Scientist: The surface our minibinder covers is a patch of loops on the putative acetyltransferase EpsM, from Bacteroidota.

The target reads: MRTSYVIYGAGGHATVVADLIKLQGGKVEAFFNDQLKDDKSALVRPYEEILHSESRLIIGIGNNVVREKIAGRVKHKFGTLIHPSAYVAEDVELGEGTVILANAVVQSKACIGKHVIINAGVCVDHDAVINDFVLVYPNAYIGGGSILEKGVLINPGAIILRNVVVKEGSEIPPLSVVK

The 71-residue starting binder reads: YFQPEPAEAAVLREFLAEHRRLRREHGPDAASSLSVMTRLFLEGVRERRRSGSPSTAPLRDALERFRRLAR

A model of the two together, with the target as the first chain:
Amino acid sequence: MRTSYVIYGAGGHATVVADLIKLQGGKVEAFFNDQLKDDKSALVRPYEEILHSESRLIIGIGNNVVREKIAGRVKHKFGTLIHPSAYVAEDVELGEGTVILANAVVQSKACIGKHVIINAGVCVDHDAVINDFVLVYPNAYIGGGSILEKGVLINPGAIILRNVVVKEGSEIPPLSVVK
Amino acid sequence: YFQPEPAEAAVLREFLAEHRRLRREHGPDAASSLSVMTRLFLEGVRERRRSGSPSTAPLRDALERFRRLAR
């Protein structure tokens, strides 16, 4: 079975998403781009809710606020993606639109919300809670039982120790330790 | 940032178990989202700390409200 996707966005993250879809044997039908000035190809188009309406949509935009805005506008059903090299414990379910990238680890009993980006090499430890529209940059560690509220941004290599609550919209600096 | 106390963390695990149960029964878009669960839990923590009591009753009341939102 071959799942078809459309991607909202045409930048660097959208390319990573497209590559993951193709790696899994899926098909990318189109990219939607709000900033399209001229048609560059039939593949890159302004958003149209009826275009490829049976395809699953992934928002391939890293900015949390923009991703949330688009999620509220579009009418396509959302997909989820897990890179084949990632480990996601069998009891973990992902919210719609969430993407788990290469070599990430999501441990037992973690809860992952909608439109979350778990980047390459991230470890989300047991019982952690990652709310909607969170972006976790590569190689960060999210300690067991910790809560990342909506829209939190965790920069590369940051360490969130166990049982820490990070408040909505916070941006955690790269390589920092939050305890 | 802040850290939940051990008693609060124990109740959080009950919230998480309930959230997982509701998703299994009603699908990912059922009556409650992870953000709603999180908001109710944190409201319970704030109420408990405001009371000055070690009782987890405020968190358990919040958990019951979360259960009711799921129908």

How should I read the steps?

Colleague: Every structure and effect on binding here is computed, not measured. Each step is made on the current lead and compared with it. The starting design has no reliable placement on the target.

Scientist: What does F2V+R23K do to the binder?

Colleague: It scores below the start, which we keep. Position 2 lies in the N-terminal loop and position 23 in helix 1, but neither design is placed reliably, so contacts cannot explain the result.

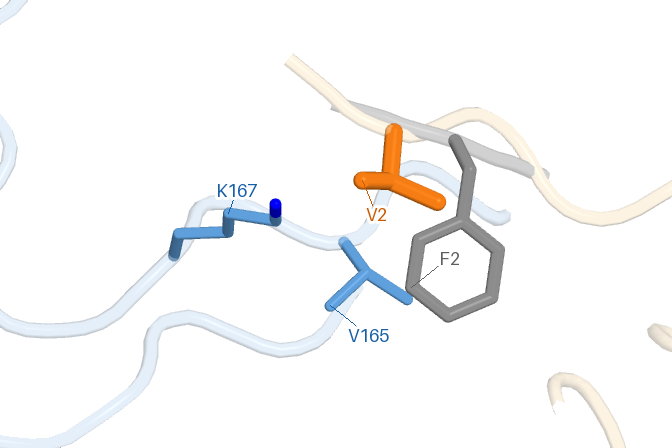
F2V with target V165 and K167, showing the old side chain in gray, the new in orange and target residues in blue. The close-ups each come from a single predicted structure, whose polar contacts are dashed; the text counts only contacts that most of the models share.

Scientist: And L34P, in the loop before helix 2?

Colleague: A predicted gain, making it the current lead. The binder now has a defined position, with P34 resting against target C111, G113, V129 and N131. Proline restricts the backbone and may hold the loop in a shape that fits there.

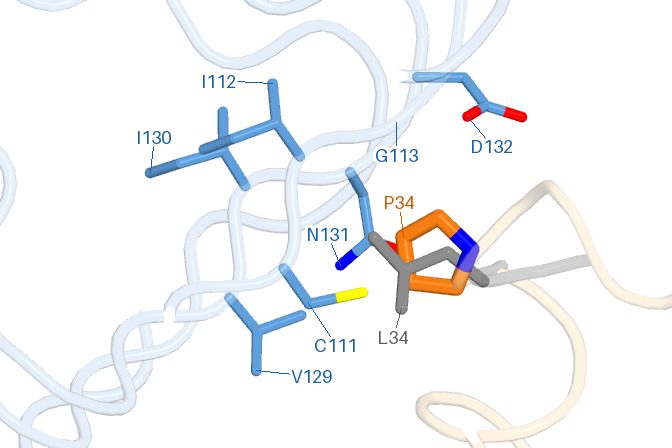
L34P with target C111, G113, V129 and N131.

Scientist: What about Y1N, at the binder's tip?

Colleague: It scores above the current lead and is carried forward. Tyrosine lies against target V164, V166 and V178. Asparagine keeps the V166 contact and hydrogen-bonds to the target's K167 backbone, which perhaps outweighs the lost packing.

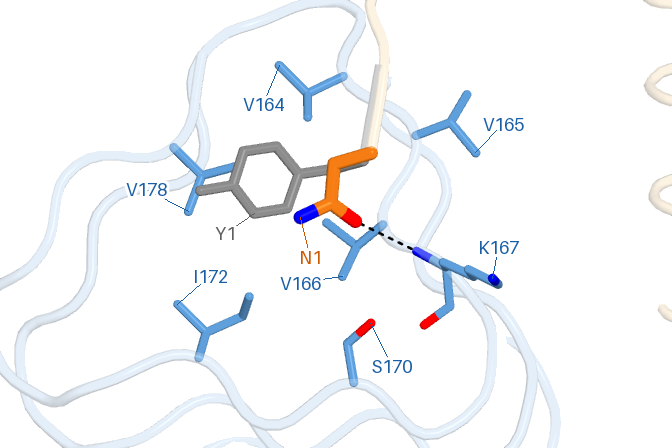
Y1N with target V164, V166, K167 and V178.

Scientist: How does L42E fare in helix 2?

Colleague: It brings a large predicted loss. Leucine packs against target E149 and V165. Glutamate forms a salt bridge with target K167 but sits near the negative E149, so repulsion and lost packing probably dominate. Binder Q3 also loses its hydrogen bond to target R162, and binder T38 its packing against N131.

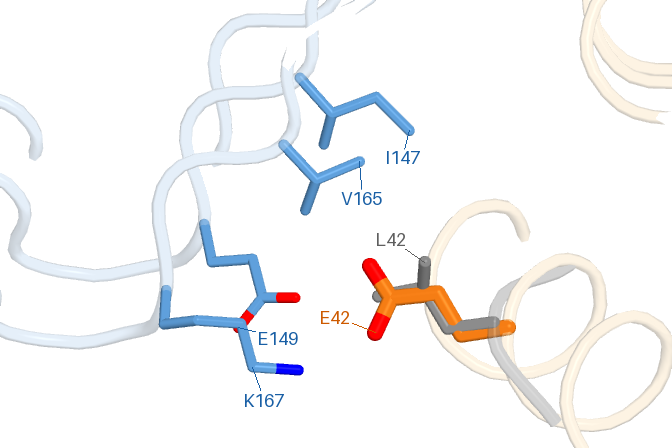
L42E with target E149, V165 and K167.

Scientist: And R23P, in helix 1?

Colleague: It scores far below the current lead. Arginine makes a salt bridge with target E93, whereas the variant cannot be placed reliably. Proline removes the charge and likely disturbs the helix.

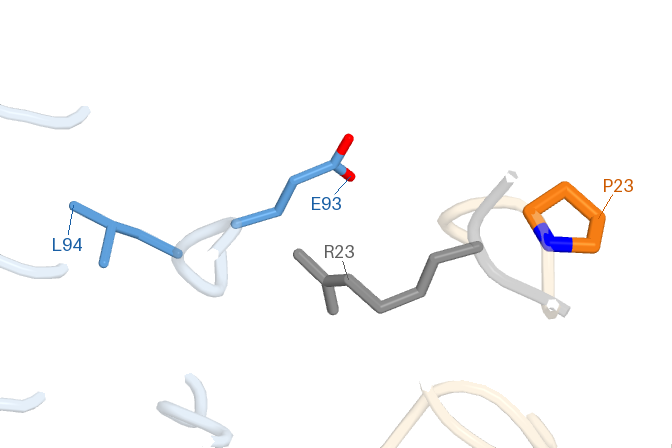
R23P laid onto the earlier design's pose, with target E93 and L94.

Scientist: What comes of the loop substitution P28K?

Colleague: It scores about level and is not kept. Proline has no lasting target contact, and lysine reaches target E93, apparently to little effect.

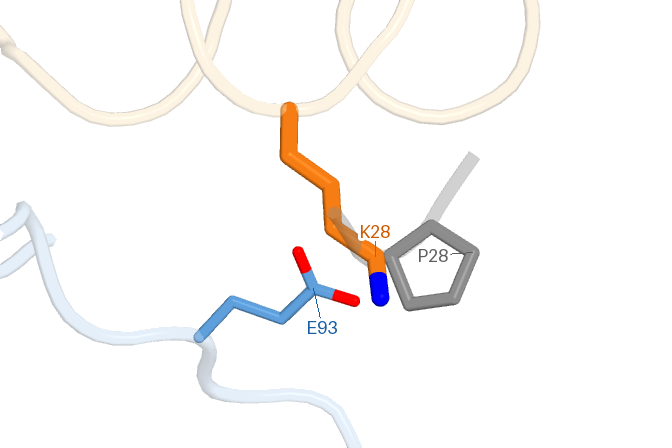
P28K with target E93, the old binder laid onto the new pose.

Scientist: What about T38H, in helix 2?

Colleague: A large predicted loss. Threonine both touches and hydrogen-bonds to target N131, and with histidine the binder's position becomes uncertain. The ring may be too bulky for that fit.

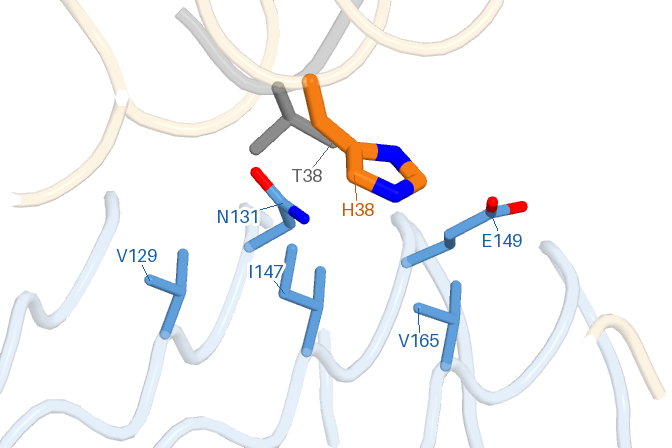
T38H with target V129, N131 and I147.

Scientist: How does L16K+P28E do?

Colleague: The pair scores below the current lead. In helix 1, L16 touches target D127 and V129. Lysine keeps V129 and hydrogen-bonds to the backbones of target D127 and G145. E28 bonds to the backbone of target E96 but approaches its negative charge. Binder Q3 and S35 also gain contacts. Repulsion or a partly buried lysine might outweigh these additions, but the two substitutions cannot be separated.

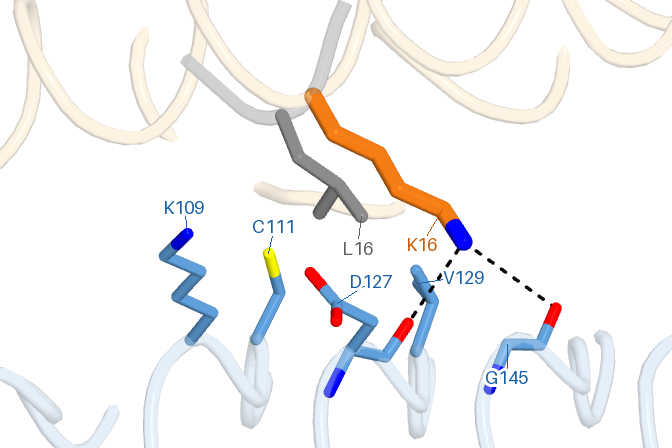
L16K with target D127, V129 and G145.

Scientist: And F2A+L16F?

Colleague: That scores far below, with no dependable placement. Binder F2 packs against target V165 and shares a backbone hydrogen bond with it. Alanine removes that ring, while F16 may crowd target D127 and V129. Either could be responsible.

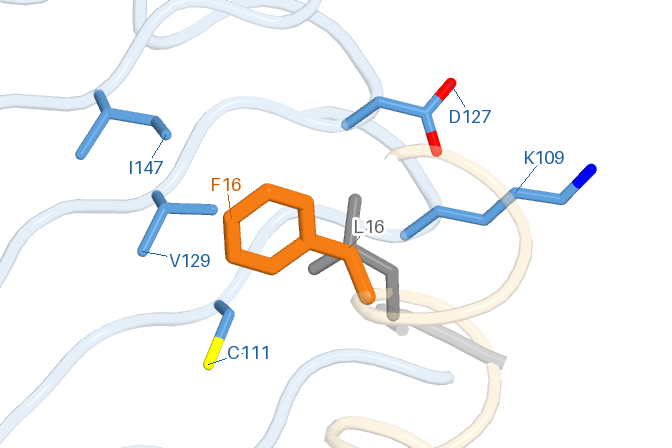
L16F laid onto the earlier design's pose, with target D127 and V129.

Scientist: What happens with L16Y+L42I?

Colleague: Another large predicted loss, and again the placement is uncertain. Tyrosine may be too big beside target D127 and V129, or isoleucine's branching near the backbone may spoil the fit against target E149 and V165.

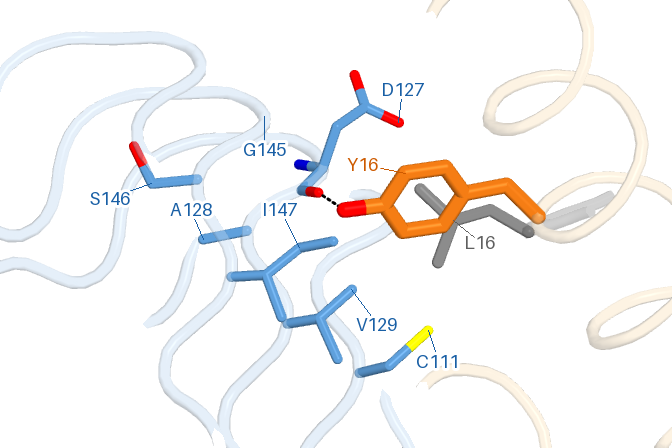
L16Y with target D127, V129 and I147.

Scientist: And P4L+L16M?

Colleague: It scores far above the current lead and replaces it. In the N-terminal loop, P4 touches only target V165. Leucine keeps that contact and adds both packing and a backbone-to-backbone hydrogen bond with target N163. Proline lacks a backbone NH, so replacing it plausibly allows this pairing. M16 touches target D127 and V129, as leucine does. The new contacts are at position 4, but neither substitution is tested alone.

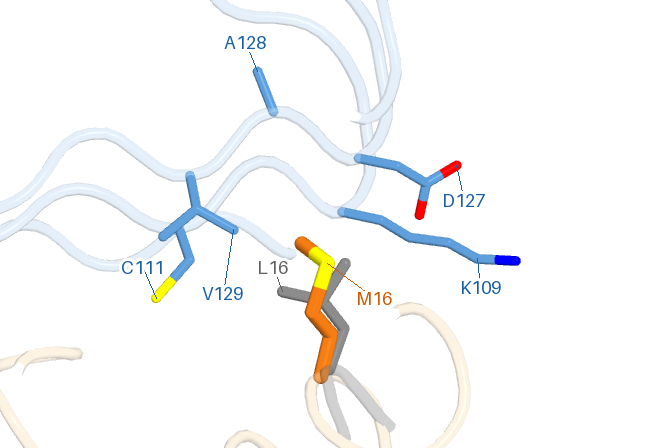
L16M with target K109, D127 and V129.

Scientist: What does S35V+L59I bring?

Colleague: Essentially no predicted change, so the current lead stays. In helix 2, S35 only grazes target N131 and D132. Valine packs against both, and its backbone hydrogen-bonds to N131. Position 59, in helix 3, has no consistent target contact either way.

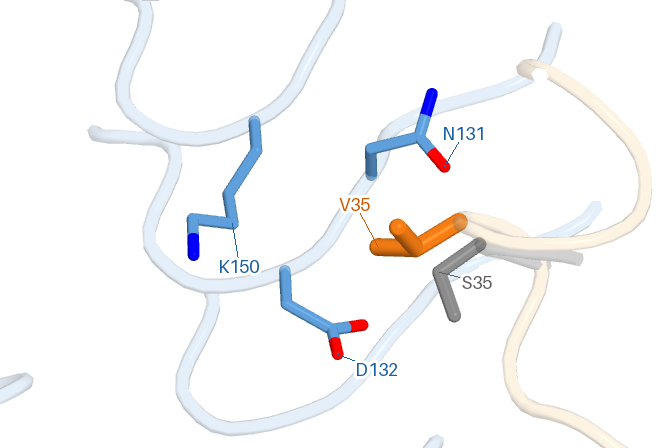
S35V with target N131, D132 and K150.

Scientist: How about L12Y+T38Y?

Colleague: The predicted loss is large. L12, in helix 1, rests on target I147, and T38 bonds to target N131, but the variant has no trustworthy placement. Crowding at 38 would agree with the histidine result, although Y12 could also be responsible.

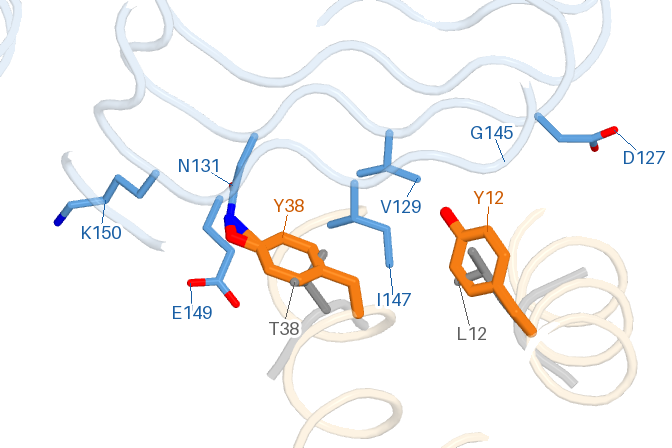
L12Y+T38Y with target V129, N131 and I147.

Scientist: And N1F+S32F, both in loops?

Colleague: That scores below the current lead. F1 touches target V178 but gives up asparagine's V166 contact and K167 hydrogen bond. S32 brushes target G95, I112, G113 and K114, while F32 makes no persistent contact. This fits the earlier preference for asparagine over a ring at position 1, though S32F may contribute.

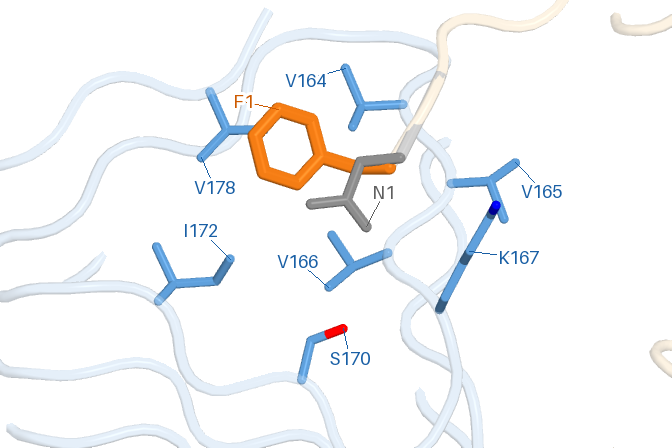
N1F with target V166, K167 and V178.

Scientist: What does S35V do alone?

Colleague: It scores about the same, so serine stays. The packing against target N131 and D132 and the hydrogen bond to N131 reappear. The contacts do not explain why no gain follows.

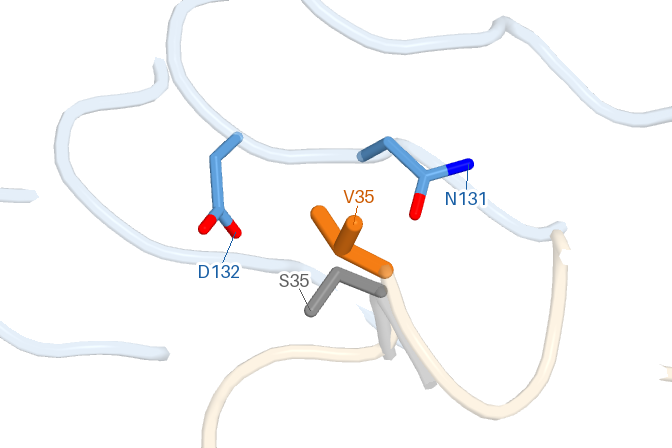
S35V with target N131 and D132.

Scientist: And R46A, in helix 2?

Colleague: Neither a predicted gain nor a loss, and it is not kept. Neither side chain engages the target consistently, although binder N1 picks up a contact with target V178.

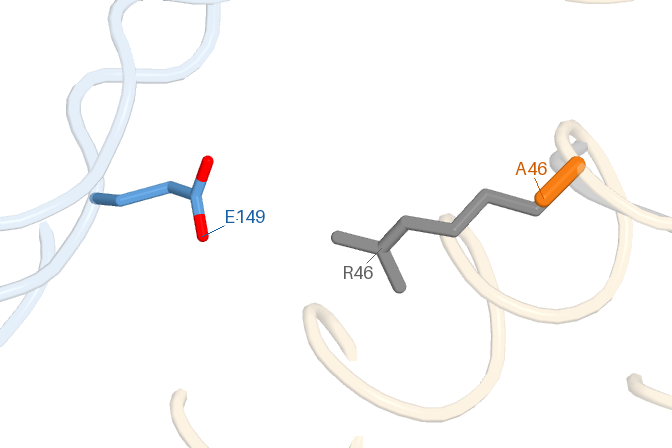
R46A with target E149.

Scientist: Which design comes out best?

Colleague: The one carrying Y1N+P4L+L16M+L34P. It scores far above the start, and its interface is confidently predicted.

Its sequence is: NFQLEPAEAAVLREFMAEHRRLRREHGPDAASSPSVMTRLFLEGVRERRRSGSPSTAPLRDALERFRRLAR

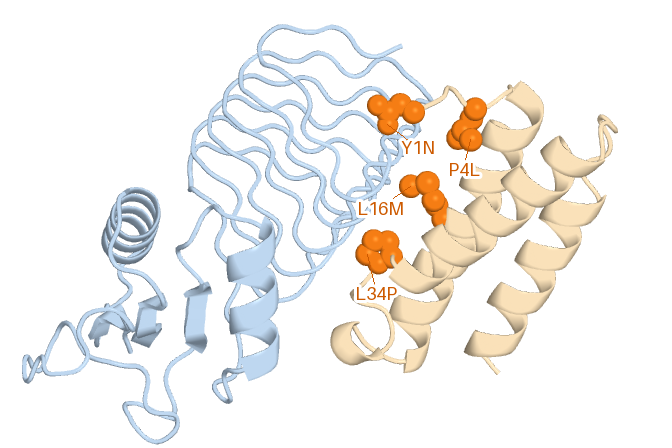
The final complex, with the target pale blue, the binder pale orange and the side chains changed by Y1N+P4L+L16M+L34P as orange spheres.

Scientist: So what does this target want from a binder?

Colleague: The predictions favor an N-terminal segment that hydrogen-bonds along the target backbone from R162 to K167, with a small polar N1, and with F2 and L4 packing against target V165. They favor a rigid P34 against target C111 and V129, and a compact, hydrogen-bonding T38 at target N131. Nonpolar side chains cover the middle: binder L12 and F41 on I147, M16 and M37 on V129, and L42 on V165. Positively charged binder R23 pairs with E93. F41 and M37 are untested, and positions 2, 4, 12 and 16 change only in pairs, so those preferences are less certain.

The predictions disfavor negative charge at binder position 42, proline at 23 and rings at 38, and more tentatively rings at 1, 12 and 16. Extra contacts alone, as at 28 and 35, need not bring a predicted gain.